The target was an HTH HARE-type domain-containing protein from Hungatella hathewayi.

Target sequence: MGYSFLDLAKEVLEYESIPLSVEEIWEAAGRNGLLEKLSSSGTPPFRTLSARIYVDLKNNQDTIFEQVSKRPAKFFLKGQTAGL

Starting nanobody, numbered sequentially along the chain: QVQLVESGGGVVQTGDSLMLSCTVSGHTVEGRAIGWFRQTPRKQREFVAAISGILGIAIYGNSVKGRFTVSRDNAKNMVYLRMNSLKPEDTAVYFCAVARGGKLSVSSPERYEYWGQGTQVTVSS

Predicted structure:
Amino acid sequence: MGYSFLDLAKEVLEYESIPLSVEEIWEAAGRNGLLEKLSSSGTPPFRTLSARIYVDLKNNQDTIFEQVSKRPAKFFLKGQTAGL
Amino acid sequence: QVQLVESGGGVVQTGDSLMLSCTVSGHTVEGRAIGWFRQTPRKQREFVAAISGILGIAIYGNSVKGRFTVSRDNAKNMVYLRMNSLKPEDTAVYFCAVARGGKLSVSSPERYEYWGQGTQVTVSS
């Protein structure tokens, strides 16, 4: 029951409260010290975060995420009002 | 122990510019969103602008977009609201506030846990 890439994305989106790209989620996680909570190593974690969000959107009926734009690709929490 | 103090309000003319400051003590402005709201006697607080806590991304209410700019100075622990092209409709008491963590939008007053006492801005026609 470790801290996942999706837990990281959730926490960042809750604090920033605006739609973010994966790159922005990753940058905010780094600035806020959340990367230290991940237990992964090896390939760049950014690619893993991106893959996990898209897989969750595709395969998880109960996903808490949604994609709110495509160019650029931005994500937010499903059912919440962004501060746009 | 957290205190927010707004300053820079006053009486100005239509078309003028004004800059409000929000000084925060007992809490760092970095890491939490800081919002600006305004209130007239007849209405609930209206969202004006916010700056996101981590990346410093600015968010604006539709009525002020293109005229107002929010910014943050982490070293001074201050947030600013530059207001250009002021209109009589901008007359209000302006409040800054520090957001709590959570799921609510930065445009929702319920997202905010600490509030300043407000500074009056009056725009004459």

All structures and binding outcomes here were computed, and no measured affinity stands behind any of them.

The first variant carried S52T in CDR2 of the binder, where the original serine formed a hydrogen bond to target E16. It was predicted to be a comparable hit to the starting design, which remained the reference. Threonine kept the hydrogen bond and also rested against target I18. The two residues hold a hydroxyl at the same distance from the backbone, which probably made the exchange easy, but the added contact brought no clear advantage here.

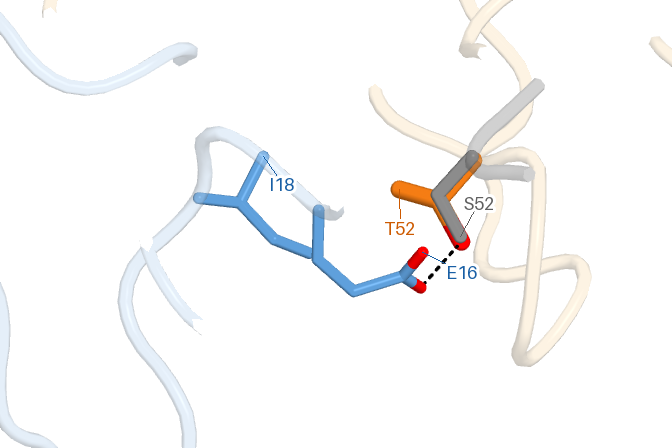
S52T beside target E16 and I18, with the old side chain in gray, the new one in orange and the target's residues in blue. Only one of the repeated predictions is pictured each time, with dashes for its possible hydrogen bonds; the text goes by what most predictions agree on, which may be fewer bonds.

S52K exchanged the same serine, the partner of target E16, for a long, positively charged side chain. The binder bearing it underperformed the reference by a wide margin in the prediction. The model could not place it on the target with confidence, so there were no reliable contacts to read. Lysine can pair with glutamate, but its charge lies at the end of a long chain, and it may simply have been too big for a spot that serine filled.

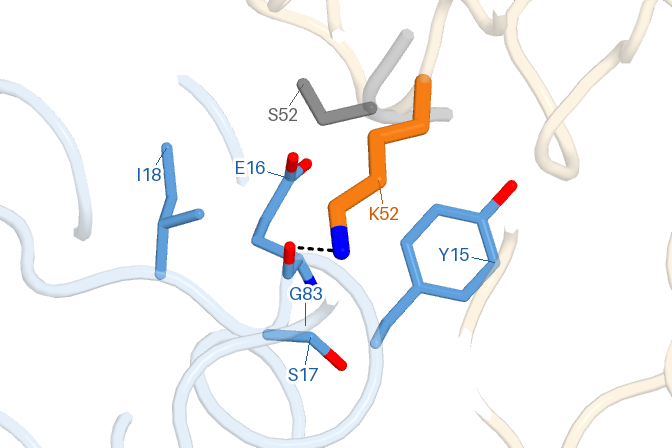
S52K with target Y15, E16, S17, I18 and G83.

I57A shortened a CDR2 isoleucine that lay against target I18. The replacement weakened predicted binding, and the arrangement of the complex became uncertain. Two isoleucines side by side shield each other's nonpolar surface from water. Alanine, with only a methyl group, probably could not reach far enough to do the same.

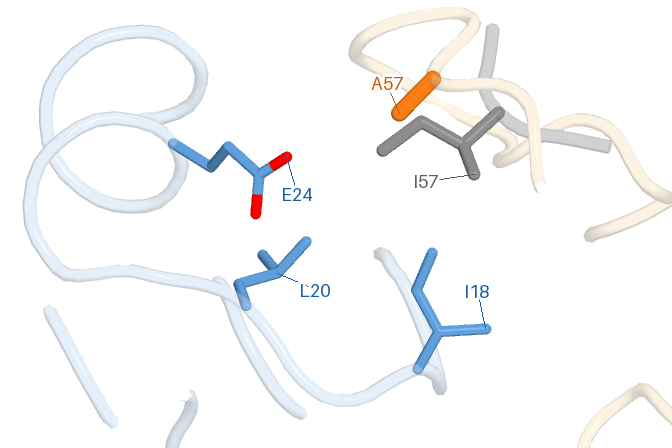
I57A with target I18, L20 and E24.

In CDR3, S105P replaced a serine that touched target T81 and made hydrogen bonds to the backbone of target A82 and G83. The result was a hit of about the same predicted strength as the reference, and it was not kept. Proline stayed against T81 but made neither hydrogen bond, having no hydroxyl or backbone NH to donate. Those bonds to the target's C-terminal tail may have been worth little, or the stiffer ring may have offset their loss.

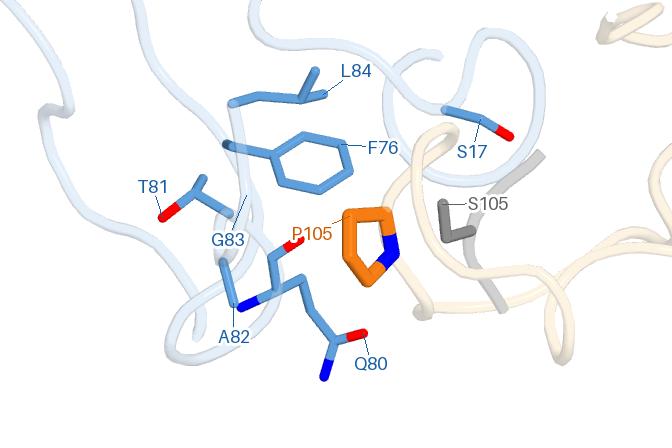
S105P with target S17, F76, Q80, T81, A82, G83 and L84.

I57R put arginine in place of the binder isoleucine that contacted target I18. This binder was predicted to underperform the reference, and its position on the target could not be resolved reliably. Arginine has ample length, but it is flexible and ends in a charged group that is costly to bury. Taken with the alanine result, this suggested that position 57 needed a nonpolar side chain of reasonable size.

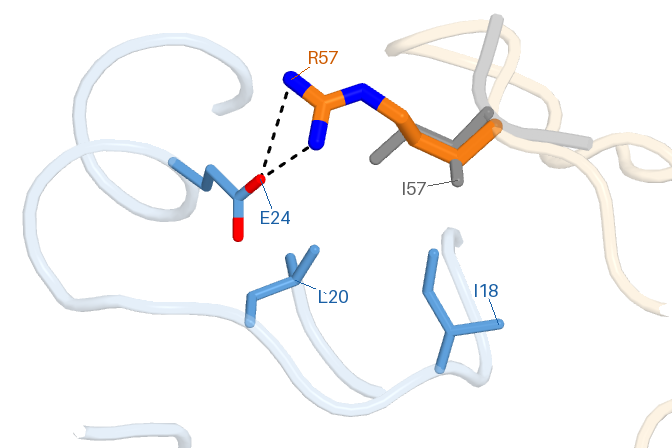
I57R with target I18, L20 and E24.

S52M substituted a flexible, uncharged side chain for the binder serine bonded to target E16. It sharply weakened computed binding and left no dependable model of the complex. Methionine is longer than serine and has no hydroxyl to offer a carboxylate. Since it fared much like lysine, the likely difficulty was excess size or the missing hydroxyl, more than charge.

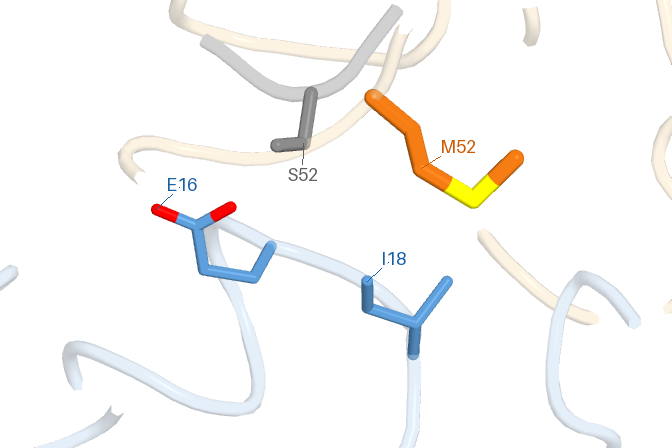
S52M with target E16 and I18.

S107V changed a CDR3 serine that only grazed target G83. The binder with this replacement was a stronger predicted hit and became the reference. Valine settled against both G83 and L84 of the target. Nearby, binder S105 gained contact with L84 and gave up its hydrogen bond to the backbone of target A82. A branched, nonpolar side chain is a natural partner for leucine, and the better packing around the end of the target's chain probably outweighed the lost bond.

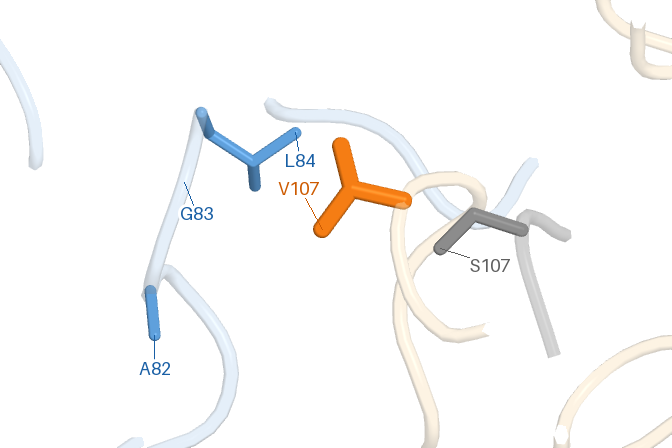
S107V with target A82, G83 and L84.

With V107 in place, S105D introduced a negative charge at a binder serine that now sat against target F76 and L84. The binder bearing it fell far below the reference in the prediction, with no trustworthy placement on the target. Aspartate is only modestly larger than serine, but its carboxylate needs water or polar partners. A phenyl ring and a leucine side chain supply neither, which could account for the loss.

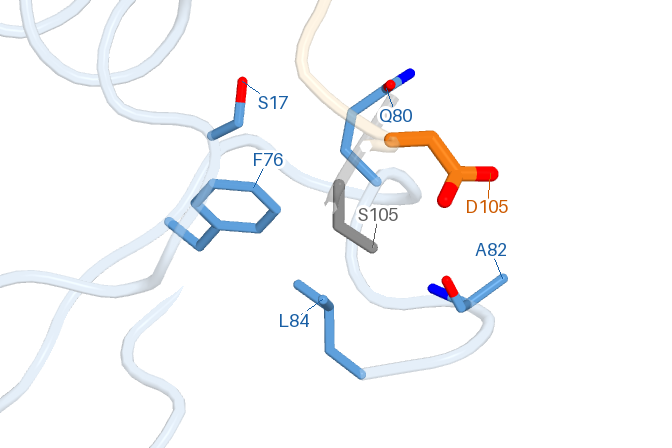
S105D with target S17, F76, Q80, A82 and L84.

I54R altered a CDR2 residue with many neighbors. The isoleucine nestled among target Y15, E16, A28, R31 and N32, while its backbone made hydrogen bonds to E16 and R31. The replacement greatly weakened predicted binding, and the model no longer settled on a convincing complex. Arginine would have had to fit a longer side chain into that space and bring its positive charge close to target R31. Crowding, repulsion or both may have been responsible.

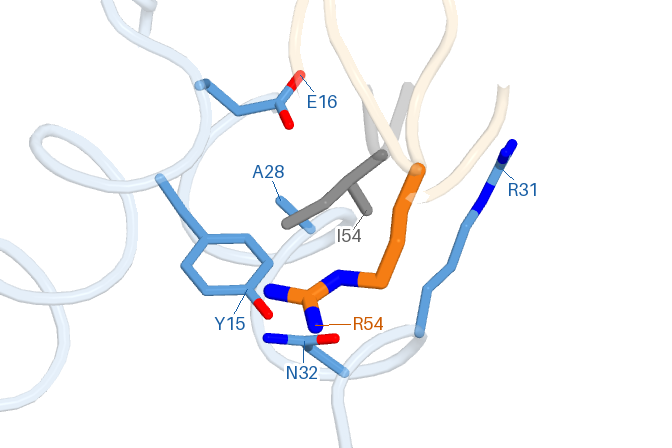
I54R laid onto the earlier design's pose, with target Y15, E16, A28, R31 and N32.

L104Y enlarged a CDR3 leucine that made only glancing contact with target S17 and Q80. It gave a comparable hit in the prediction, so the reference was unchanged. Tyrosine brushed the same two residues just as lightly, although binder R111 picked up a packing contact with target S17. The side chain at 104 seemed to lie at the margin of the interface, where an aromatic ring found little to engage.

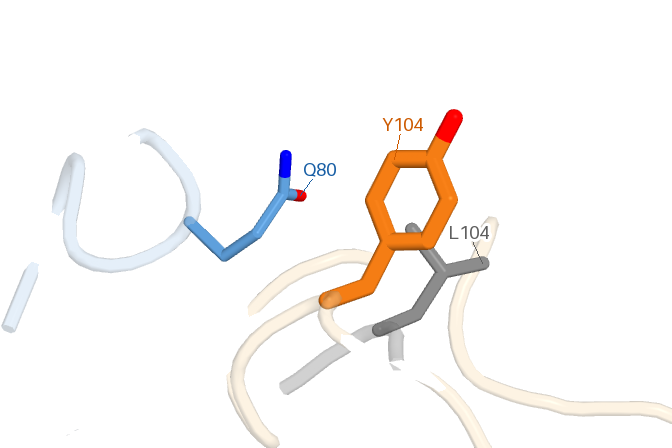
L104Y with target Q80.

S52Y brought an aromatic ring to the binder serine that hydrogen-bonded to target E16 and, in this reference, lay against both E16 and I18. The binder bearing it was computed to underperform the reference badly, and how it would sit on the target was unclear. Tyrosine does have a hydroxyl, but at the far end of a rigid ring. A hydroxyl alone was apparently insufficient, and it probably had to be on a short side chain.

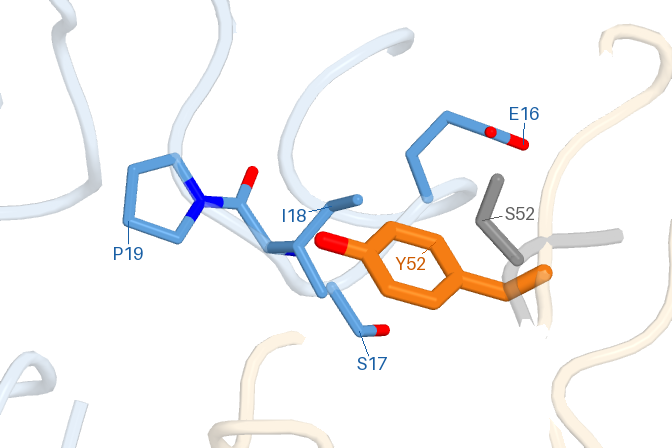
S52Y laid onto the earlier design's pose, with target E16, S17, I18 and P19.

L104G removed the side chain of the binder leucine that skimmed target S17 and Q80. This improved predicted binding, and the variant, carrying both G104 and V107, became the reference. The glycine backbone formed a hydrogen bond to target Q80, while binder K103 lost a contact with target L77. Glycine can adopt backbone angles that are unfavorable for other residues, and it may have let the loop approach Q80 more closely. That would also fit the tyrosine result, in which one large side chain replaced another to little effect.

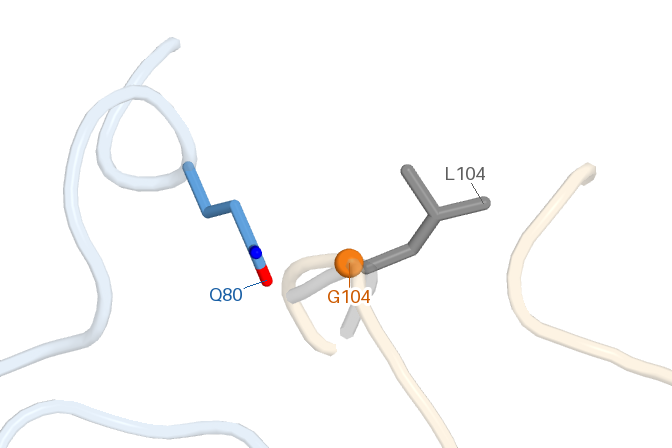
L104G with target Q80.

S105P was then made on this reference, where the binder serine rested on target F76 and L84. The binder with proline was a weaker predicted hit and was set aside. Proline touched target Q80 in place of F76 and L84, and over in CDR2, binder S52 lost its packing against target E16. The same replacement had been neutral in the starting design, where position 105 had different partners. With G104 and V107 on either side, the loop may have taken a shape that proline could not follow, though the comparison did not show which neighbor mattered.

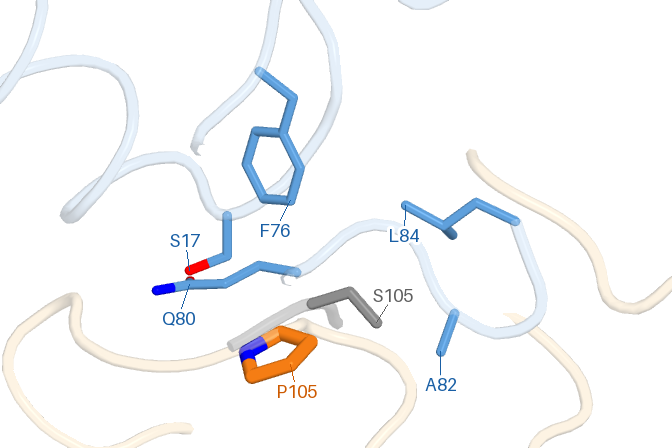
S105P with target S17, F76, Q80, A82 and L84.

S52Q placed an amide where the binder serine touched target E16 and hydrogen-bonded to it. The binder bearing it performed far worse than the reference in the model, and no reliable contacts could be assigned. Glutamine is uncharged and a good hydrogen-bond donor, so polarity alone did not seem to satisfy this position. Like lysine, methionine and tyrosine, it extends well beyond serine, and lack of room was the simplest explanation for all four.

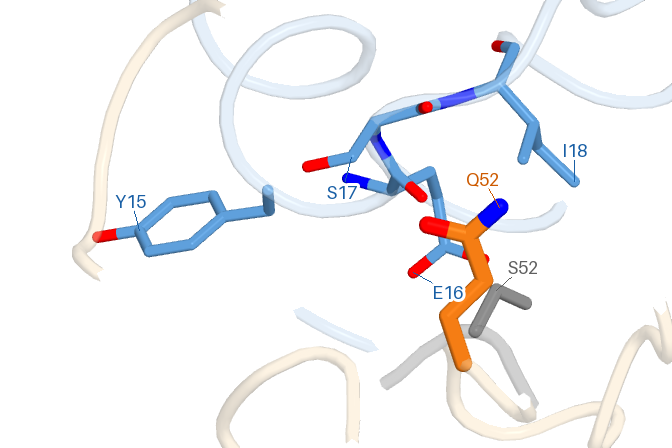
S52Q laid onto the earlier design's pose, with target Y15, E16, S17 and I18.

I54L swapped the binder isoleucine for its isomer. In this reference, the isoleucine contacted target Y15, E16, A28, R31 and N32, with a backbone hydrogen bond to E16. The replacement had little effect on predicted binding, and isoleucine was retained. Leucine kept the packing with all but R31, and its backbone bonded to both E16 and R31, while binder G53 lost its own backbone bond to E16. These small changes may have canceled out. Set beside the arginine result, this suggested that nonpolar character and moderate size mattered more than the exact branching.

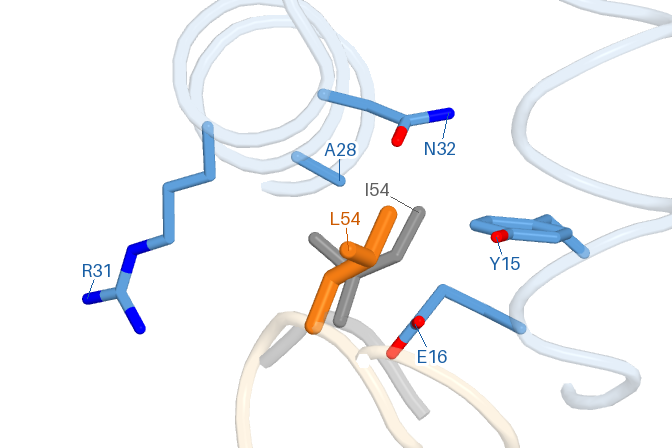
I54L with target Y15, E16, A28, R31 and N32.

S52T was made again, now alongside G104 and V107, at the binder serine that lay against target E16 and shared a hydrogen bond with it. The variant was predicted to be a stronger hit than the reference and took its place. Threonine preserved both interactions with E16 and added contact with target I18, while binder R111 gained packing against target S17. Its methyl group probably supplied extra nonpolar contact without displacing the hydroxyl. Threonine had also reached I18 in the starting design, with no clear benefit, so the contacts did not fully explain why it helped only here.

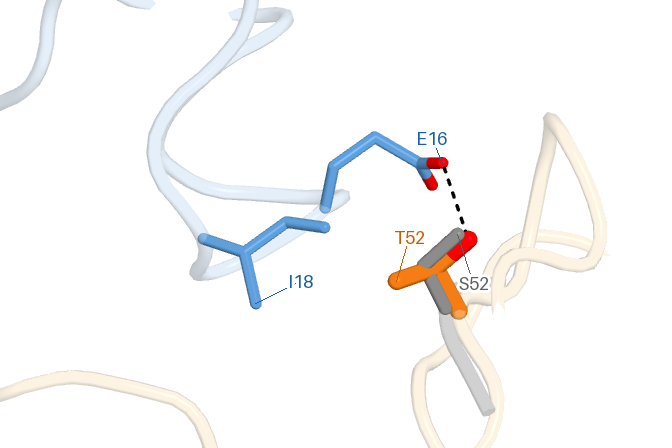
S52T with target E16 and I18.

That variant was the best overall. It carried S52T, L104G and S107V, had a confidently modelled interface, and was predicted to bind far better than the starting nanobody.

Final sequence: QVQLVESGGGVVQTGDSLMLSCTVSGHTVEGRAIGWFRQTPRKQREFVAAITGILGIAIYGNSVKGRFTVSRDNAKNMVYLRMNSLKPEDTAVYFCAVARGGKGSVVSPERYEYWGQGTQVTVSS

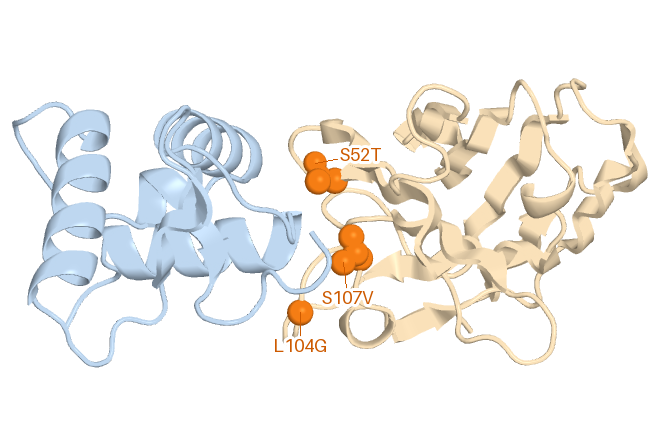
The whole final complex, with the target in pale blue, the binder in pale orange and the side chains that differ from the start as orange spheres.

Against this target, the predictions favored a CDR2 built around target E16 and I18. Binder position 52 needed a short side chain with a hydroxyl, with threonine preferred in the final setting, and the backbone of binder G53, I54 and L55 added hydrogen bonds to E16. Position 54 suited isoleucine or leucine among target Y15, A28, R31 and N32, and position 57 did best as isoleucine against target I18. Binder L55, on the helix bearing target E24 to R31, and binder I59, on target I18, also lay in the interface but were never varied.

In CDR3, the predictions favored glycine at 104 for a backbone bond to target Q80, serine at 105 against target F76 and L84, and valine at 107 against target G83 and L84. Binder V106 and R111, both untested, made hydrogen bonds to target S17. The replacements to avoid, by the same predictions, were long or bulky residues at 52, arginine at 54, alanine or arginine at 57, and aspartate at 105, along with proline at 105 once G104 and V107 were present.